How does a binder grip a mostly helical surface on which aromatic and aliphatic side chains lie among charged and polar ones? It has to cover the nonpolar groups without stripping water from charges that it cannot pair. That is the problem posed by this site on a thermonuclease family protein from Brachyspira, and the binder here is a nanobody (VHH).

Target sequence: MDGDTISYNNNLYRFIGIDAPELEQVYGKEARDYVSNLIKNSDKVSMLVSSYDIFDRILCHVLIDDVPLAYYMIEEKLAKETVLKYGDNGFSEIASNIVYLSKFQGRRKFTDPARYRRENR

Starting nanobody: QVQLQESGGGLVQAGGSLRLSCAASGSILSHHIMGWYRQAPGKQRELVAAILILGLLLYANSVKGRFTISRDNAANTVYLQMNSLKPEDTAVYYCNVFVFENYSTGYDYWGQGTQVTVSS

Modelled complex:
């Protein structure tokens, strides 16, 4: 229900390789709305499942017409990459592309979501 | 080690075309991200075009529709076809290979560059 998670059929899915701003954070609602629009306007949505996290969320890549959603989020500067910190989650080719694309983002004016979460607990 | 050799630069009139080539040698390349960057005097090096893993193509907005990147995987060679050249395209053009490994920042390998000069 934000820029890096969706809910479907009683499961929570967490997008791997990226971290979007929290809903209360600057650009948080924009990131959520962008994800919703990508899904709504697509012909095909599919998933590449990696694993579960400690909160029982399904860690996955979402593919919008066969293109990883993470690529769109990085290019639009609506998410920061997390591959360098957490690894490739078993999808090394997608992860390499995420790291490469993130080199050209420039600075967004939103606080790192992990830092935001710590500072606003 | 990876060695990158650019060729095809030169002087051309505005509206003209050039084709750059970058031959890669060494122990990598059929599955790596390859691209072209450029640096004009007084400016930062900027991405021009790249071929990402799985064949996704990336172009700078300033060159879309005029430049085409392609790759010959058998020859480990990447090309940049530059059409409708403008004086603003004048720069040193660099070939790049990017390699990422888990828990690293990745590596960039660079060629020495080839000059492209577009006269008005």
């Amino acid at each position: 229900m934000d820029g890096d998670t969706i809910s479907y059929n009683n499961n929570l899915y967490r997008f791997i390789g990226i971290d979007a701003p929290e809903l209360e954070q600057v650009y948080g609602k924009e990131a959520r709305d962008y994800v919703s629009n990508l899904i709504k306007n697509s012909d095909k949505v599919s998933m590449l499942v990696s694993s579960y996290d400690i909160f029982d969320r399904i860690l996955c890549h979402v593919l919008i017409d066969d293109v990883p959603l993470a690529y769109y989020m990085i290019e639009e500067k609506l998410a920061k990459e997390t591959v360098l910190k957490y690894g490739d989650n078993g999808f090394s080719e997608i992860a390499s592309n995420i790291v490469y694309l993130s080199k050209f983002q420039g600075r967004r004016k939103f606080t790192d979501p992990a830092r935001y979460r710590r500072e606003n607990r | 080690q990876v060695q990158l050799q650019e060729s095809g630069g030169g002087l051309v009139q505005a509206g003209g075309s050039l084709r750059l080539s970058c031959a890669a040698s060494g122990s990598i390349l059929s599955h790596h991200i390859m691209g072209w960057y450029r640096q004009a005097p007084g400016k930062q090096r900027e991405l021009v075009a790249a071929i990402l893993i799985l064949g996704l193509l990336l172009y700078a907005n300033s060159v879309k529709g005029r430049f085409t990147i392609s790759r010959d995987n058998a020859a480990n060679t990447v090309y940049l076809q530059m059409n409708s050249l403008k004086p603003e395209d004048t720069a040193v053009y660099y070939c790049n290979v990017f390699v990422f490994e888990n828990y690293s920042t990745g590596y960039d390998y660079w060629g020495q560059g080839t000059q492209v000069t577009v006269s008005s």

All structures and effects on binding described here are computed, not measured. Numbering runs sequentially along each chain and follows no antibody scheme.

In the starting model, the binder's Ile33, Tyr37, Ala50, Leu52 and Phe98 surround target Tyr100. In CDR3, binder Phe100 rests against target Val83, Leu84, Ser96 and Val99, and binder Asp108 forms a salt bridge with target Lys103. This design is the first running best, and each variant is made from the running best and compared with it.

Q: What does A50F/F98M/F100L do, enlarging a CDR2 residue and removing two CDR3 rings?

A: The variant ranks far lower and is dropped. In the starting design, binder Ala50 and Phe98 both touch target Tyr100, while binder Phe100 covers the patch around target Val83. The variant cannot be placed reliably on the target, so its contacts are unknown. A phenyl ring at position 50 may crowd target Tyr100, but the changes cannot be judged separately.

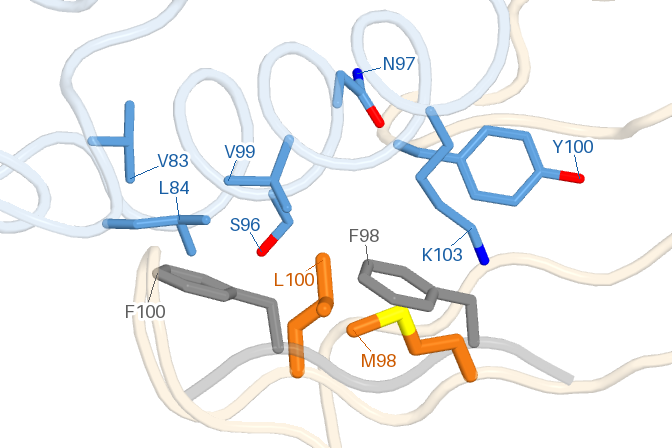
F98M/F100L laid onto the earlier pose near target Val83, Val99 and Tyr100, with old side chains gray, new ones orange and target residues blue. These views use one predicted model apiece and draw its polar contacts as dashes; the text counts only contacts that most of the models share.

Q: How does L54G, in CDR2, fare?

A: It is predicted to strengthen binding and becomes the running best. Binder Leu54 lies against target Glu93, whereas glycine makes no lasting contact, and a hydrogen bond from binder Asn102 to target Asp88 also goes. Lost contacts do not explain a gain. Possibly the glutamate is better solvated without a nonpolar neighbor, or glycine lets the loop turn more easily.

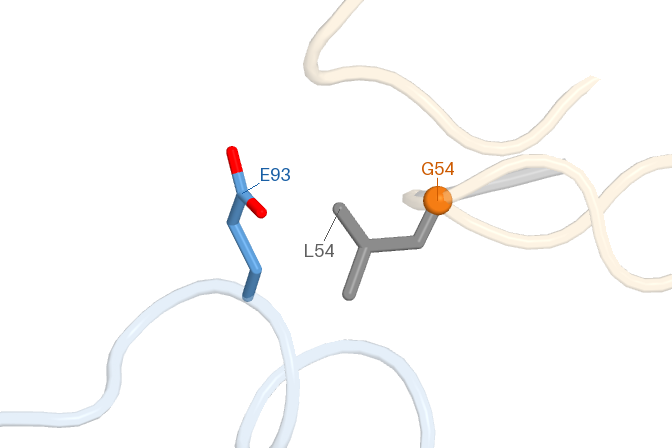
L54G beside target Glu93.

Q: What follows from F98P, in CDR3?

A: Predicted affinity decreases, so Phe98 stays. Its ring spans target Val99, Tyr100 and Lys103, of which proline reaches only Tyr100. Binder Phe100 also leaves target Val83 and Leu84. Proline restricts the backbone and lacks an amide hydrogen, which may distort the base of the loop.

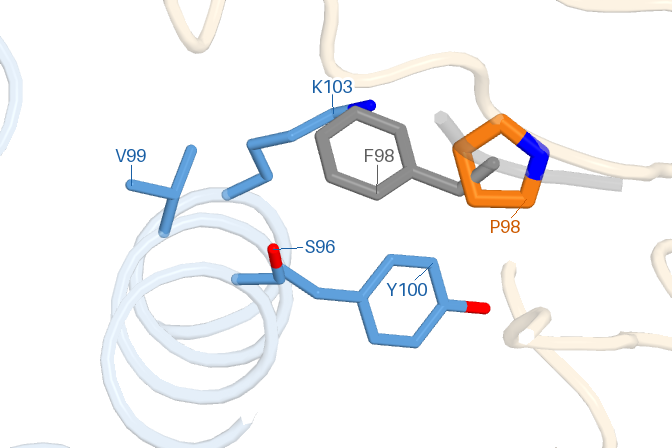
F98P with target Val99, Tyr100 and Lys103.

Q: What about I33L/I53L/F100M, a nonpolar swap in each CDR?

A: This combination ranks lower and is set aside. Binder residue 33 keeps target Tyr100 but trades Asn97 for Ser96, and binder Leu53 repeats the contacts of isoleucine. Binder Met100 holds target Ser96 and Val99 but misses Val83 and Leu84, while binder Asn102 lets go of target Asp88. Shape may matter as well as hydrophobicity, though no single change can be blamed.

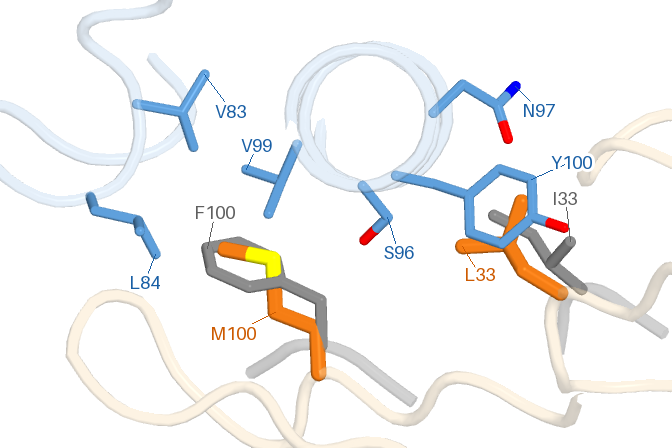
I33L/F100M with target Val83, Leu84, Ser96, Asn97 and Tyr100.

Q: How does I33V/Y103G/S104K, in CDR1 and CDR3, compare?

A: It is predicted to bind more weakly and is not kept. Binder Val33, like leucine before it, contacts target Ser96 in place of Asn97. Binder Tyr103 lies on target Gly87, while its replacement makes a main-chain hydrogen bond with target Asp88, and binder Lys104 only grazes the surface. Packing against target Tyr71, Leu84 and Lys103 is lost elsewhere, and the new contacts apparently do not compensate.

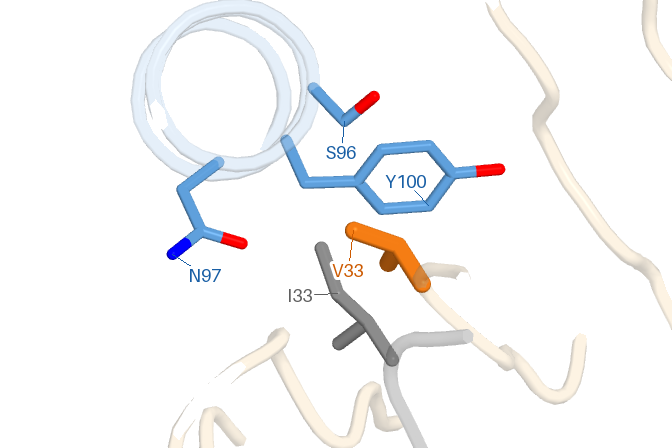
I33V near target Ser96, Asn97 and Tyr100.

Q: What happens when F98K puts a charge at the base of CDR3?

A: Predicted affinity is about the same, and the running best stands. Binder Lys98 keeps target Tyr100 and gives up Val99 and Lys103, just as proline does. Since the same losses are tolerated here, proline's penalty more likely comes from its backbone than from the missing ring.

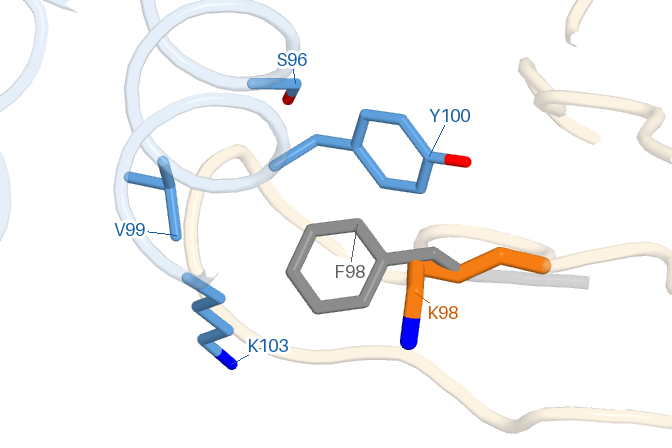
F98K with target Val99, Tyr100 and Lys103.

Q: What is the effect of L58R/N96A/F100A, across CDR2 and CDR3?

A: The variant ranks about level and is not adopted. Binder Arg58 exchanges leucine's packing on target Leu101 for a salt bridge with target Glu75. Binder Ala96 loses a marginal contact with target Tyr100, binder Ala100 gives up nearly everything phenylalanine covers, and the nanobody shifts. The new charge pair may offset the lost packing, but in this setting, at least, the ring is dispensable.

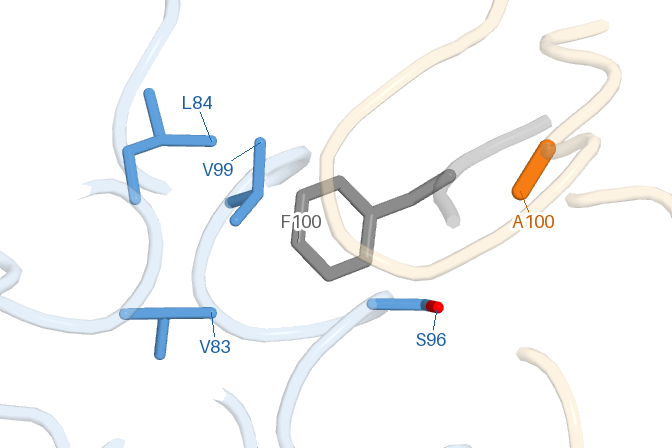
F100A facing target Val83, Leu84, Ser96 and Val99.

Q: And L58M on its own?

A: It is computed to be roughly neutral, so Leu58 stays. Methionine preserves the contact with target Leu101 and also reaches target Tyr100. Either nonpolar chain seems to serve, and an added contact need not bring a gain.

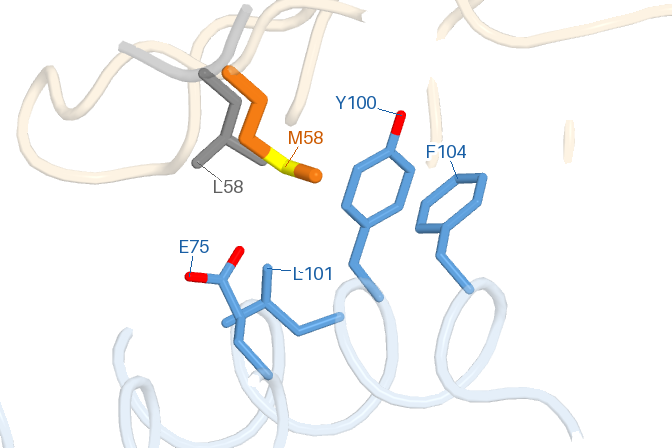
L58M among target Glu75, Tyr100, Leu101 and Phe104.

Q: Does moving a side-chain branch with L56I, in CDR2, matter?

A: The ranking hardly moves, and the change is left out. Binder Ile56 touches target Tyr71 as leucine does and adds target Val67, while binder His31 loses its hydrogen bond to target Glu93. This nonpolar spot appears to accept either isomer.

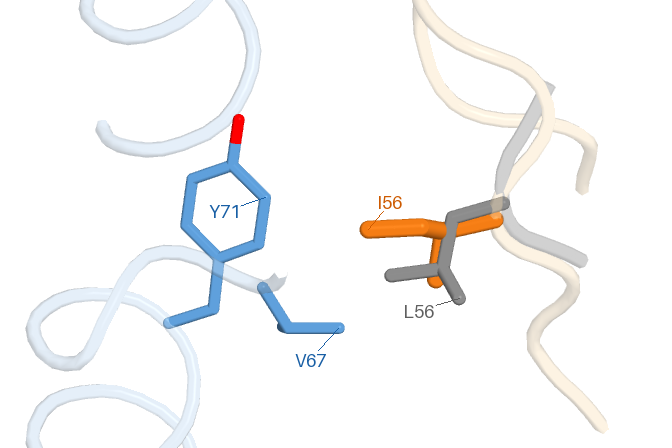
L56I against target Val67 and Tyr71.

Q: How does L52H/L58K/F100Y fare, with more polar residues in CDR2 and CDR3?

A: It is computed to be strongly unfavorable and is discarded. The replaced binder residues all supply packing: Leu52 on target Asn97, Tyr100 and Leu101, Leu58 on target Leu101, and Phe100 around target Val83. No trustworthy binding pose emerges for the variant, so contacts cannot show which change is responsible.

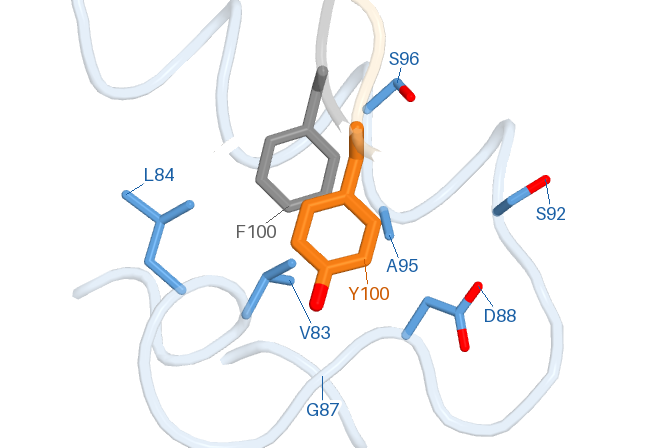
F100Y with target Val83, Leu84, Asp88 and Ser96.

Q: What does N102K do in CDR3, next to an acidic target residue?

A: Predicted binding is essentially unchanged, and Asn102 remains. The asparagine sits against target Gly87 and Asp88 and hydrogen-bonds to the latter's backbone, whereas lysine merely brushes Asp88. Nearby opposite charges do not guarantee a salt bridge, and the original contacts seem to count for little.

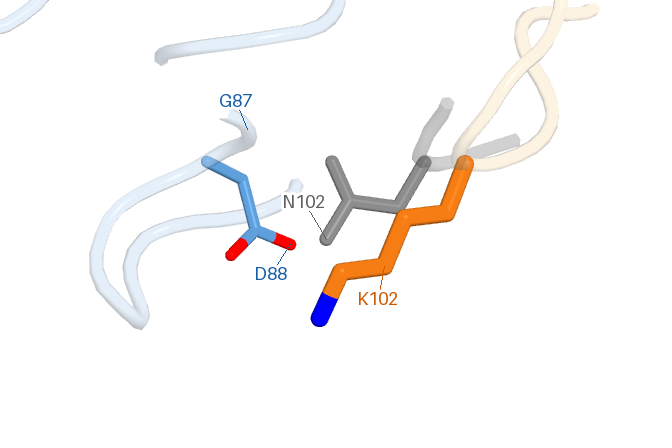
N102K beside target Gly87 and Asp88.

Q: What comes of A50S/F100K/S104A, in CDR2 and CDR3?

A: These changes are predicted to weaken binding and are not carried forward. Binder Ser50 loses alanine's contact with target Tyr100. Binder Lys100 hydrogen-bonds to target Ser92 and keeps Ser96 but leaves the nonpolar Val83, Leu84 and Val99, while binder Ala104 stays peripheral. The nanobody also shifts. Lost nonpolar packing is a plausible cause, though it cannot be assigned to one position.

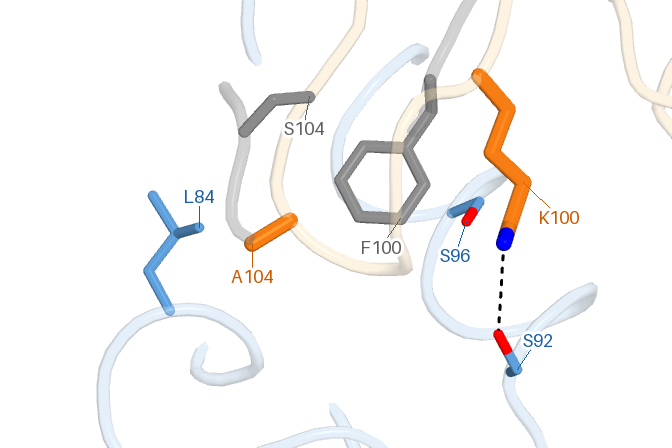
F100K/S104A near target Leu84, Ser92 and Ser96, with the old binder laid onto the new pose.

Q: What happens when L52A shortens a CDR2 side chain?

A: Predicted affinity decreases, and Leu52 is retained. Leucine fits against target Asn97, Tyr100 and Leu101, while alanine scarcely reaches Asn97. With no other change involved, this is good evidence that the model values leucine's bulk against this stretch of helix.

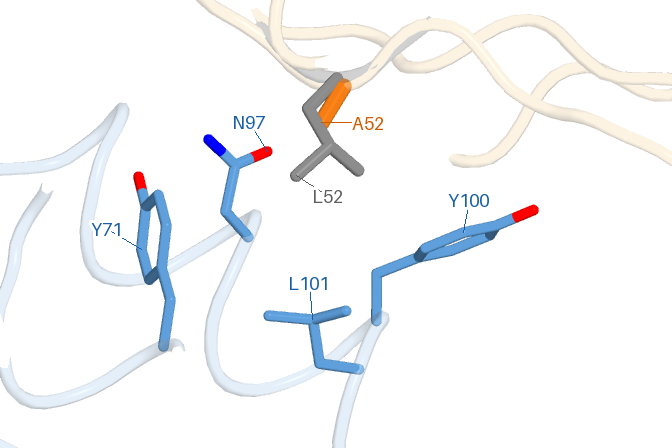
L52A facing target Asn97, Tyr100 and Leu101.

Q: How does L52E/Y103H/S104T, in CDR2 and CDR3, compare?

A: It ranks much lower, leaving the running best in place. Binder Glu52 still meets target Asn97 and Leu101 but loses Tyr100. Binder His103 gains hydrogen bonds to target Asp88, and binder Thr104 makes only glancing contacts. A carboxylate is costly to desolvate in a nonpolar setting, so position 52 is the likeliest cause, in keeping with L52A, although it is not isolated here.

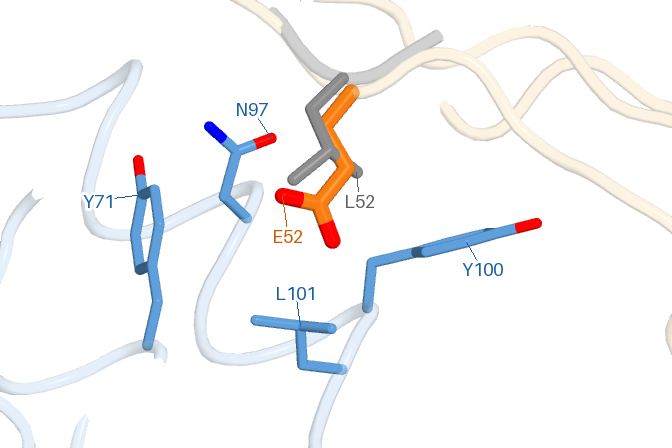
L52E facing target Asn97, Tyr100 and Leu101.

Q: What does an acid in CDR3, S104D, do?

A: The variant ranks about the same and is not taken up. Serine and aspartate alike only skim target Leu84, so the added charge probably stays in water.

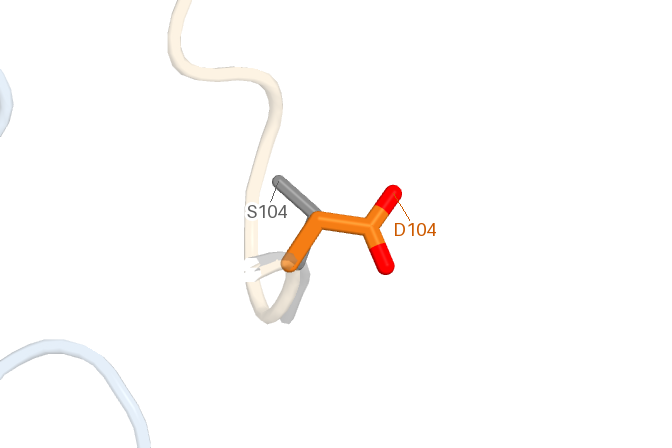
S104D, with no target residue close enough to be drawn.

Q: What is the effect of L29V/I53R/L58K, in CDR1 and CDR2?

A: The variant is predicted to bind more tightly and becomes the running best. Binder residue 29 has no stable contact before or after. Binder Arg53 keeps isoleucine's packing on target Glu93 and its backbone hydrogen bond to target Asn97, and adds a hydrogen bond to target Ser96. Binder Lys58 still touches target Leu101, reaches Phe104 and forms a salt bridge with Glu75. Both long chains can pack with their carbon stems while their tips find polar partners, which may explain the gain. No change earns the credit alone, and L58K also appears in a variant that ranks far lower.

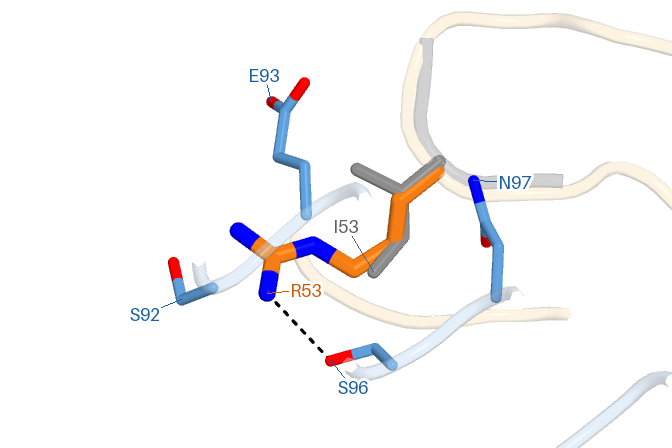
I53R with target Ser92, Glu93, Ser96 and Asn97.

The best design overall carries L29V/I53R/L54G/L58K. It ranks far higher than the start, and its interface is predicted with moderate confidence.

Final nanobody: QVQLQESGGGLVQAGGSLRLSCAASGSIVSHHIMGWYRQAPGKQRELVAAILRGGLLKYANSVKGRFTISRDNAANTVYLQMNSLKPEDTAVYYCNVFVFENYSTGYDYWGQGTQVTVSS

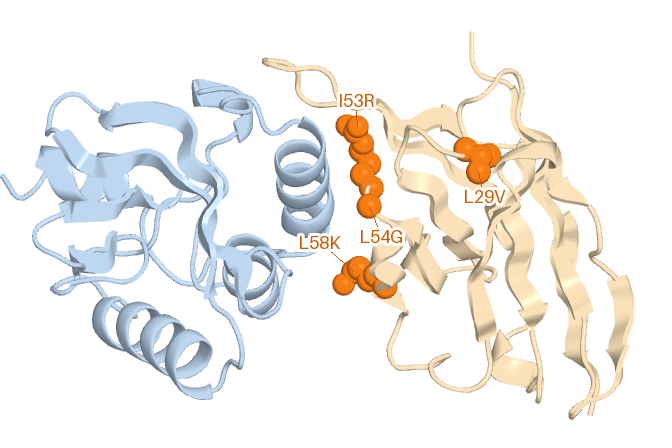
The whole final complex, with the target pale blue, the binder pale orange and side chains that differ from the start as orange spheres.

The predictions favor a binder that surrounds target Tyr100 and Leu101 with well-fitted nonpolar side chains. Binder Leu52 has the clearest support. Ile33 and a small Ala50 also look worth keeping, although their replacements rank lower only in combinations. The binder's Tyr37 and Leu47 cover target Phe104, and its Asp108 pairs with target Lys103, but these positions are untested. Binder Phe98 and Phe100 extend the packing, yet lysine is tolerated at 98, as is alanine at 100 alongside L58R/N96A.

Around this center, the predictions favor glycine over leucine at binder position 54 and, as part of one combination, long basic side chains at 53 and 58, near target Glu93 and Glu75. Binder positions 56, 102 and 104 are indifferent to the single changes tried. The models argue against a small or polar residue at 52, proline at 98 and, less certainly, a bulky ring at 50.